# Designing a minibinder against an outer membrane protein

Target, an outer membrane protein (possibly a single domain): MKKLFTILTLFISITAFSQDPFLQKSNLEAKKEAIKLTDRYNRELALSGDQILLFQQKVEEFLIRRQEIEAAGFTGKLKLDQLYKNQQEETADMQDILTHQQLQVYKQVKPEIQPLEIVKEKAKKDD

Starting binder: SELEILLRVLGIIYESYIRRIAALKAELEELERELEEEKRRGNSARSRVRKLRIRREIREVDFELEVAKHRLSIFLKLAPIAIRIIAADD

The two are predicted to dock like this:
């Protein structure tokens, strides 16, 4: 009975972890970061008033998705693949918000403004 | 018996994952069809906004699908071990 309870608790934890990531506090921080990033990008892109809100909302969307990827329990190459896919999808969506000239500049400055660097150190420590 | 209880719970969990994966795949197929239909309507400002919304929904469903598949793979690795541990007590 004791072993059975321990084993069942383990499997319940796996199921619950996949269904309810805790994001409420993180969403507020994502909104704040999206505002800061939009200001930084705007120095390079000269966004119009109509573009600023759409751009900021898109940045916020992908910051939240990054948090979901971090919370999902992916490790190693799978986590890196999900993070790179997230970044590529954000750039693809910007095609519908930015002009062609702005998009080219966006692609050039994005690695400097939003580098994809932190996952390697966490994966190392988990080893 | 404890083994019967374990197998019943593992079966419920497995079936839950299979049903969720199937539902997510069906939803993804529907969204992909919707996106293709929207691409055929041209490139108005309204159409671009709808495509952005549909792509966001596709990404949300695809992510849930990848998480569910990952969790199922972990479950399938751990379940035989749990069965062996409990069966050894019999």
């Amino acid at each position: 009975m004791k072993k059975l309870f321990t084993i069942l608790t383990l499997f319940i934890s796996i199921t619950a972890f996949s269904q309810d990531p805790f994001l409420q506090k993180s969403n507020l921080e994502a909104k704040k970061e999206a505002i800061k990033l939009t200001d930084r990008y705007n120095r390079e892109l000269a966004l119009s008033g109509d573009q600023i809100l759409l751009f900021q909302q898109k940045v916020e969307e992908f910051l939240i998705r990054r948090q979901e990827i971090e919370a999902a329990g992916f490790t190693g190459k799978l986590k890196l693949d999900q993070l790179y896919k997230n970044q590529q999808e954000e750039t693809a969506d910007m095609q519908d918000i930015l002009t062609h000239q702005q998009l080219q500049v966006y692609k050039q400055v994005k690695p400097e403004i939003q580098p994809l660097e932190i996952v390697k150190e966490k994966a190392k420590k988990d080893d | 018996s404890e083994l019967e209880i374990l197998l019943r719970v593992l079966g419920i969990i497995y079936e839950s994952y299979i049903r969720r994966i199937a539902a997510l795949k069906a939803e993804l197929e529907e969204l992909e069809r919707e996106l293709e239909e929207e691409k055929r309507r041209g490139n108005s400002a309204r159409s671009r906004v709808r495509k952005l919304r549909i792509r966001r929904e596709i990404r949300e469903v695809d992510f849930e699908l990848e998480v569910a598949k990952h969790r199922l793979s972990i479950f399938l690795k751990l379940a035989p071990i749990a069965i062996r541990i409990i069966a050894a007590d019999d």

All structures and binding effects here are computed predictions, and none comes from an experiment.

## Methionine in place of Ala79, glutamate in place of Asp89

In the starting binder, our first reference, Ala79 grazes target Phe11 and Asp89 forms a salt bridge with target Lys3. The design scores level with the reference, which stays. Methionine adds no real contact, and glutamate preserves the charge and the bridge.

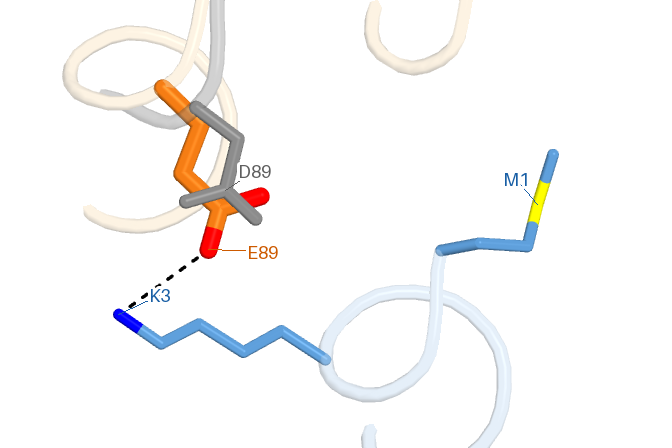
Glutamate in place of Asp89 near target Met1 and Lys3, with the old side chain gray, the new orange and the target blue. In every panel, a dashed line is a polar contact in that particular model; the text follows the consensus of the predictions, so the two can differ.

## Tyrosine in place of Arg59, leucine in place of His70

Binder Arg59 bridges to target Glu61 and Asp93 but lies near the like-charged Lys58. Binder His70 rests against target Phe74 and Leu78. The predicted effect is neutral, and neither substitution is kept. Tyr59 lies against target Phe62, Arg65 and Glu89, while Leu70 holds only Phe74. Shedding a repulsion may offset the lost contacts.

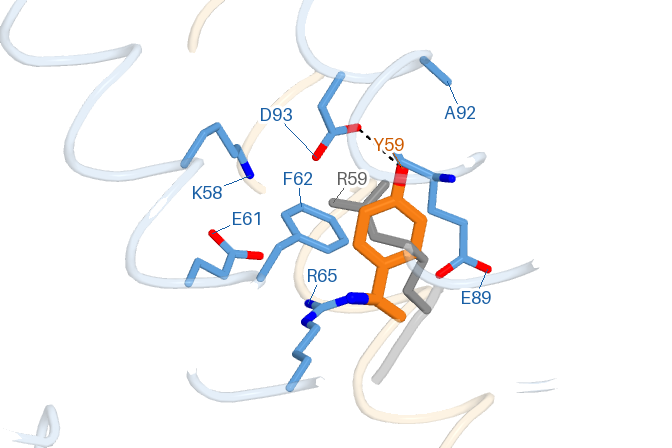
Tyrosine in place of Arg59, with target Lys58, Glu61, Phe62, Arg65, Glu89 and Asp93.

## Lysine in place of Arg56, phenylalanine in place of His70

Binder Arg56 touches target Glu61, and His70 meets target Phe74 and Leu78. This design is predicted to bind better and becomes the reference. Lys56 stays against Glu61, while Phe70 keeps both partners and adds the target's loop residues Gly73 and Thr75. A larger, nonpolar ring plausibly suits this patch, though either substitution could contribute.

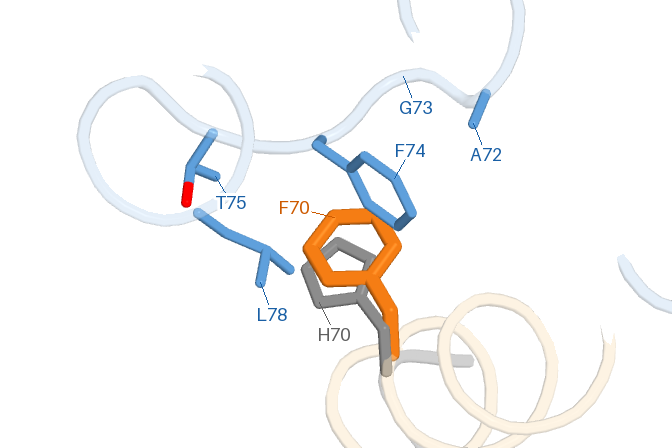
Phenylalanine in place of His70, with target Gly73, Phe74, Thr75 and Leu78.

## Tyrosine in place of Glu66, isoleucine in place of Phe70

Binder Glu66 brushes target Phe74 and Gln82, beside the patch that Phe70 covers. The design scores far below the reference and is dropped. Tyr66 leans on Phe74, but Ile70 hardly reaches it, and binder Val67 loses it. The missing phenylalanine ring is a likely cause, although tyrosine may share the blame.

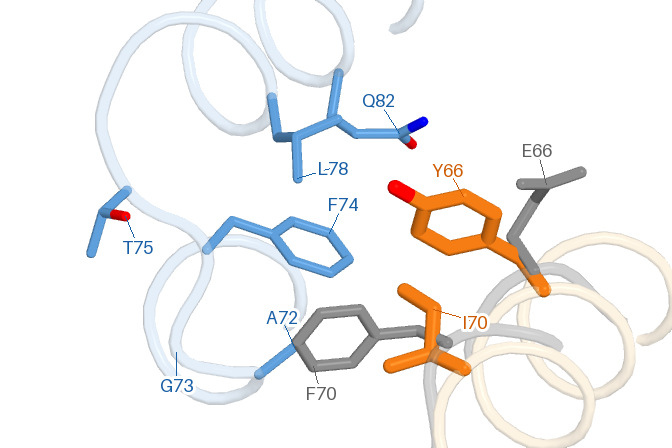
Isoleucine in place of Phe70 and tyrosine in place of Glu66, with target Phe74, Leu78 and Gln82.

## Glutamate in place of Arg46, lysine in place of Arg71

Binder Arg46 has no lasting partner, and Arg71 only skims target Ile14, Phe17, Ser18 and Ala72. Predicted binding is essentially unchanged, so the reference stands. Glu46 also lacks a partner and Lys71 remains marginal, suggesting that little depends on either position.

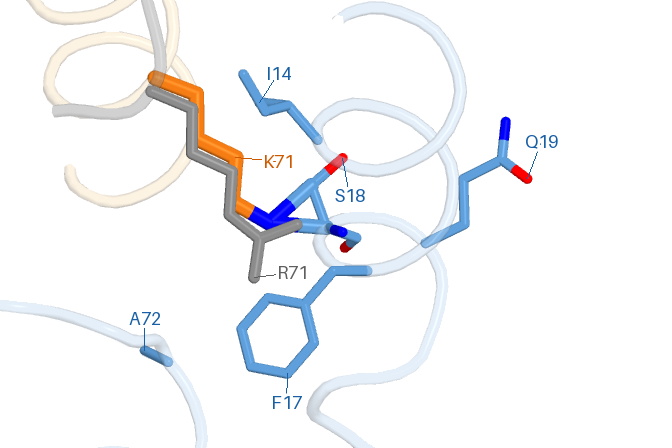
Lysine in place of Arg71, with target Ile14, Phe17, Ser18 and Ala72.

## Glutamate in place of Ile86

Binder Ile86 sits against target Lys3, Leu4 and Ile7. The design scores about even with the reference and is set aside. Glu86 retains just a faint contact with Leu4, and binder Ile85 loses target Ile7. These nonpolar contacts apparently contribute little.

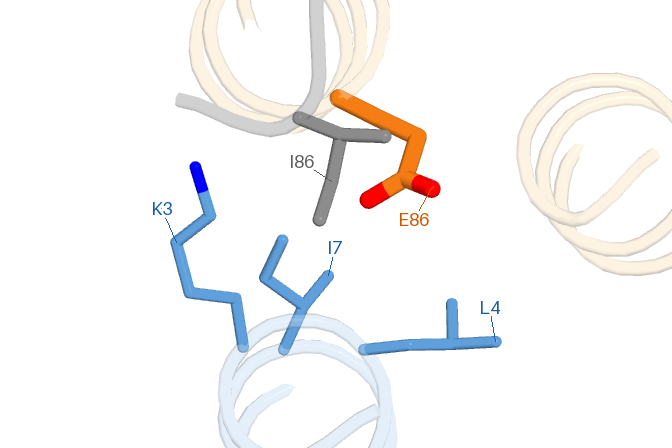
Glutamate in place of Ile86, with target Lys3, Leu4 and Ile7.

## Serine in place of Arg59

Binder Arg59 pairs with target Glu61 and Asp93, but is now close to two positive target residues, Lys58 and Arg65. The predicted effect is positive, making this the new reference. Ser59 gives up the salt bridges and hydrogen-bonds to target Arg65 and Glu89. Tyrosine also removed the charge, without a gain in its paired design, so small size and these hydrogen bonds probably matter beyond relieving repulsion.

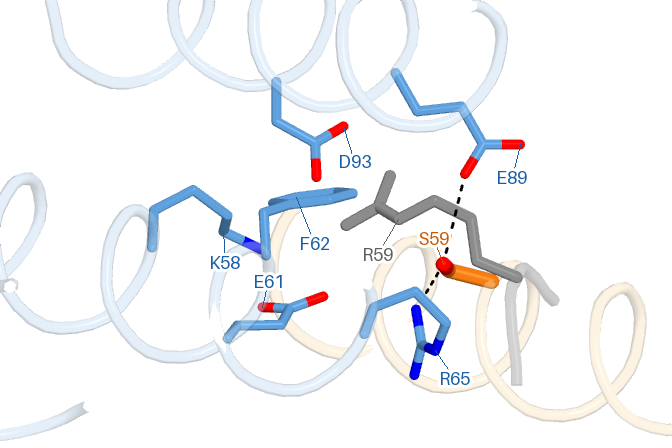
Serine in place of Arg59, with target Lys58, Glu61, Arg65, Glu89 and Asp93.

## Glutamate in place of Tyr17, methionine in place of Glu66

Binder Tyr17 lies against target Thr15, and Glu66 lightly touches target Phe74 and Gln82. The design is predicted to bind worse, and we keep the reference. Glu17 slips almost clear of Thr15, while Met66 adds no firm contact. Losing the tyrosine's broad surface may be the cost, but the pair cannot be separated.

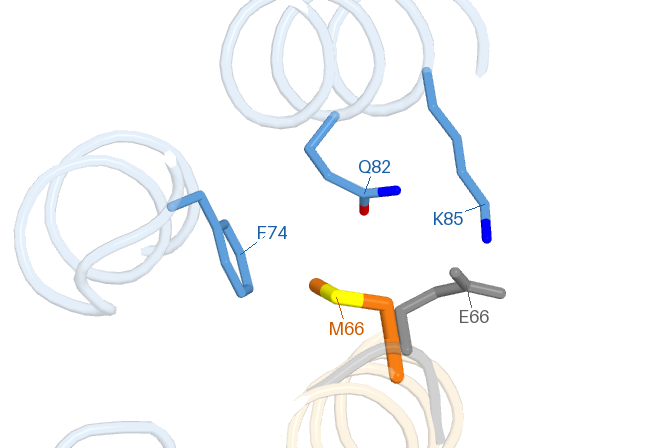
Methionine in place of Glu66, with target Phe74, Gln82 and Lys85.

## Arginine in place of Lys51

Binder Lys51 makes a salt bridge with target Asp96. The design scores above the reference and replaces it. Arg51 makes the same bridge, so the contacts do not explain the gain. Its guanidinium group may engage the carboxylate with more favorable geometry.

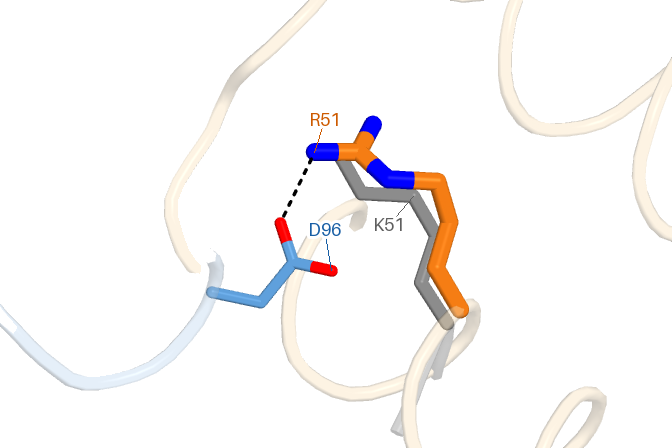
Arginine in place of Lys51, with target Asp96.

## Glutamine in place of Leu10

Binder Leu10 nestles against target Phe11. There is no appreciable predicted effect, and leucine stays. Gln10 still meets the ring, now joined by binder Leu6, so a polar side chain of similar size seems tolerable here.

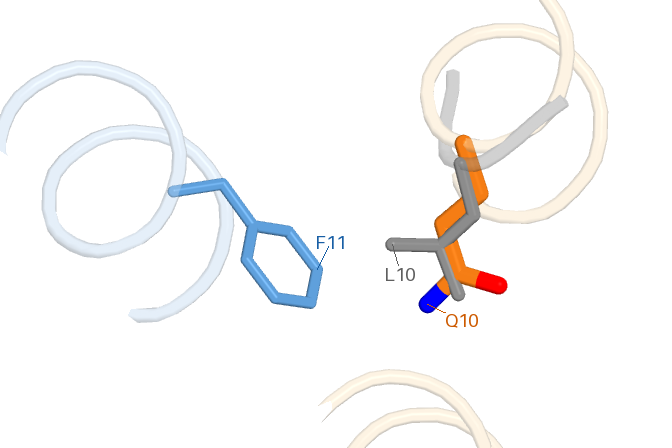
Glutamine in place of Leu10, with target Phe11.

## Lysine in place of Arg48, glutamate in place of Lys56

Binder Arg48 rests against target Asp96, and Lys56 now forms a salt bridge with target Glu61. The predicted effect is negative, so both substitutions are discarded. Lys48 scarcely reaches Asp96, and Glu56 sets a negative charge beside Glu61. Turning attraction into repulsion is a likely cause, perhaps compounded by the reduced contact at Asp96.

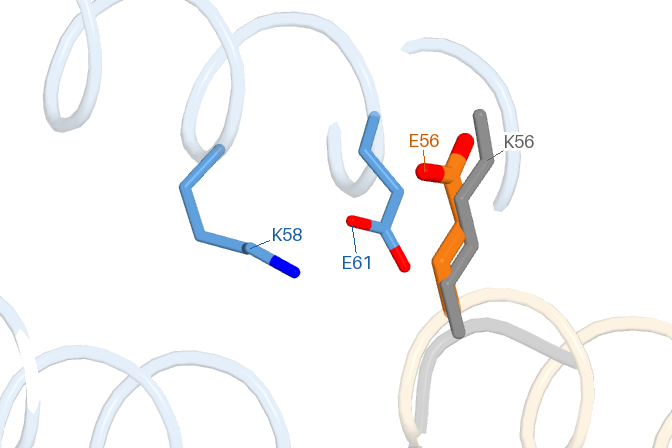
Glutamate in place of Lys56, with target Lys58 and Glu61.

## Tyrosine in place of both Phe63 and Ile86

Binder Phe63 fits among target Arg65, Glu68, Ile69 and Phe74, while Ile86 meets target Lys3, Leu4 and Ile7. Predicted to bind far worse, the design is dropped. No reliable bound arrangement emerges, so new contacts cannot be read. Position 86 tolerated glutamate, which casts suspicion on the added hydroxyl at 63, but a bulky ring at 86 could also interfere.

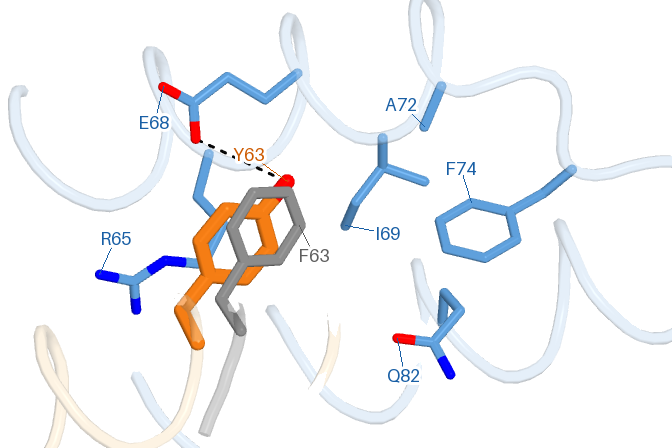
Tyrosine in place of Phe63, with target Arg65, Glu68, Ile69 and Phe74.

## Alanine in place of Glu2, leucine in place of Arg55

Binder Glu2 hydrogen-bonds to the backbone of target Met1 and touches Leu4. Binder Arg55 bridges to both Asp93 and Asp96 of the target. The design falls far below the reference, which remains. Its placement on the target is uncertain. Leucine cannot pair with the aspartates, a plausible cause, though alanine also forfeits a hydrogen bond.

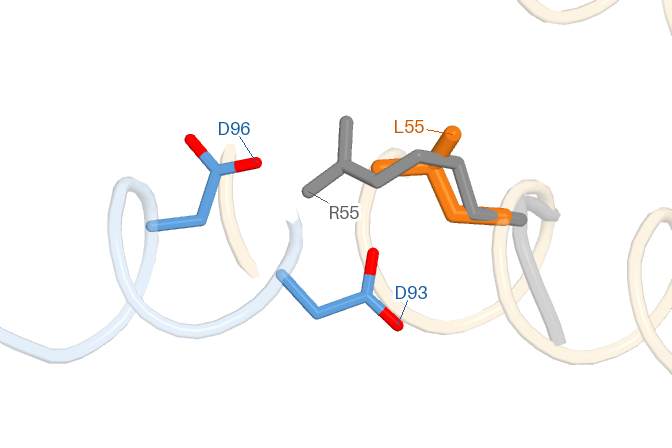
Leucine in place of Arg55, overlaid on the reference pose, with target Asp93 and Asp96.

## Aspartate in place of Glu2

Here the binder's contact with target Met1 and Leu4 is altered alone. The design scores on a par with the reference and is not adopted. Asp2 keeps both interactions, so a shorter acid evidently suffices.

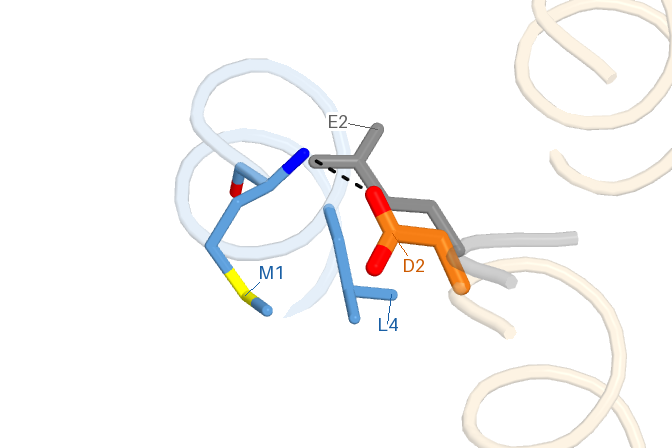
Aspartate in place of Glu2, with target Met1 and Leu4.

## Phenylalanine in place of Leu52

Binder Leu52 tucks against target Asp93, Asp96 and Ile97. The predicted effect is strongly negative, and leucine is retained. Phe52 touches target Lys58 and Ile97 but leaves both aspartates, and binder Arg48 and Arg51 lose Asp96. The ring is probably too bulky, disturbing the charged contacts around it.

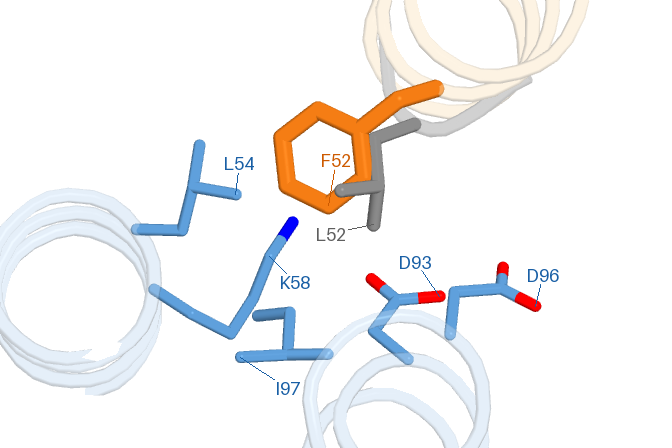
Phenylalanine in place of Leu52, with target Lys58, Asp93, Asp96 and Ile97.

## Glycine in place of Phe70

Binder Phe70 covers target Gly73, Phe74, Thr75 and Leu78. This design is predicted to bind far worse and is discarded. It has no dependable position on the target. This single substitution shows how much the prediction rests on position 70, probably through the ring's contacts, though glycine may also loosen the binder's helix.

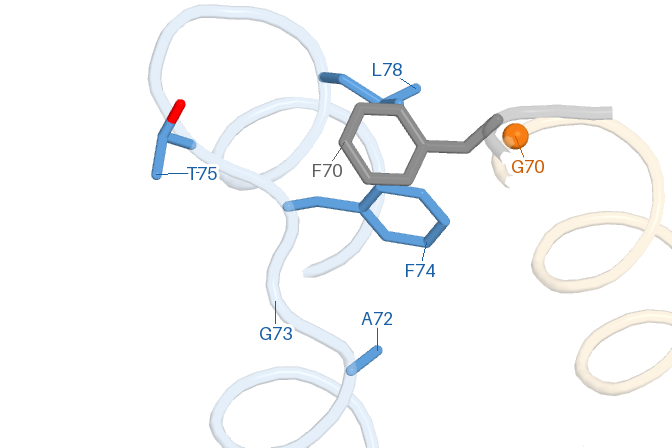
Glycine in place of Phe70, with target Gly73, Phe74, Thr75 and Leu78.

## Methionine in place of Leu6

Binder Leu6 touches target Leu4. Scoring much the same as the reference, the design does not replace it. Met6 additionally reaches target Ile7 and Leu8, a reminder that more contact need not improve predicted binding.

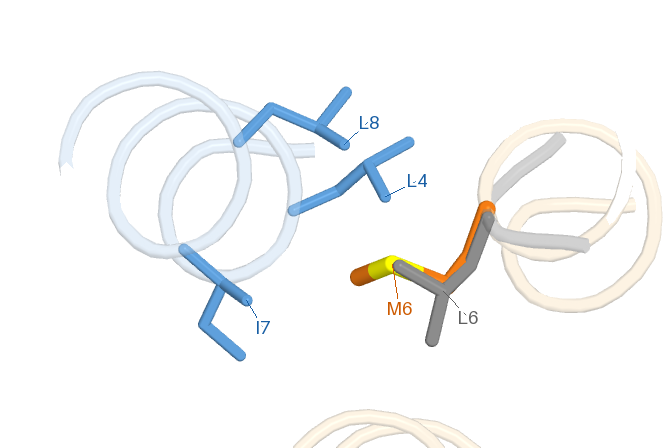
Methionine in place of Leu6, with target Leu4, Ile7 and Leu8.

## The final design

The best design carries arginine in place of Lys51, lysine in place of Arg56, serine in place of Arg59 and phenylalanine in place of His70. It scores far above the starting binder, and its interface is predicted with confidence.

Final binder: SELEILLRVLGIIYESYIRRIAALKAELEELERELEEEKRRGNSARSRVRRLRIRKEISEVDFELEVAKFRLSIFLKLAPIAIRIIAADD

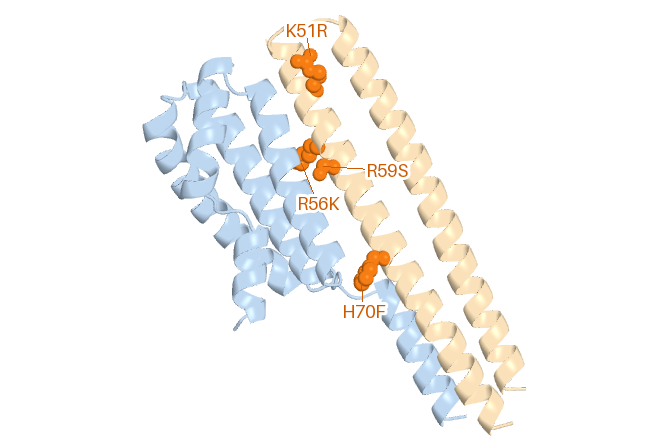
The final complex, with the target pale blue, the binder pale orange and the substituted side chains as orange spheres.

## What this target wants from a binder

The predictions favor an interface carried mainly by the binder's second helix. Facing target Asp93 and Asp96, they favor arginines at binder positions 51 and 55, with a compact leucine at 52. A positive residue at 56 suits target Glu61, and a small hydrogen-bonding serine at 59 suits target Arg65 and Glu89. Phenylalanines at 63 and 70 are favored around target Phe74. The evidence for 55, 56 and 63 comes only from paired substitutions.

Contacts with the target's N-terminal helix appear more forgiving, accepting the single substitutions tried at binder positions 2, 6, 10 and 86, although Tyr17 may be worth keeping. The predictions argue against extra bulk at 52 and against removing the ring at 70. More tentatively, they disfavor an uncharged residue at 55, an acid at 56 and a hydroxyl on the ring at 63.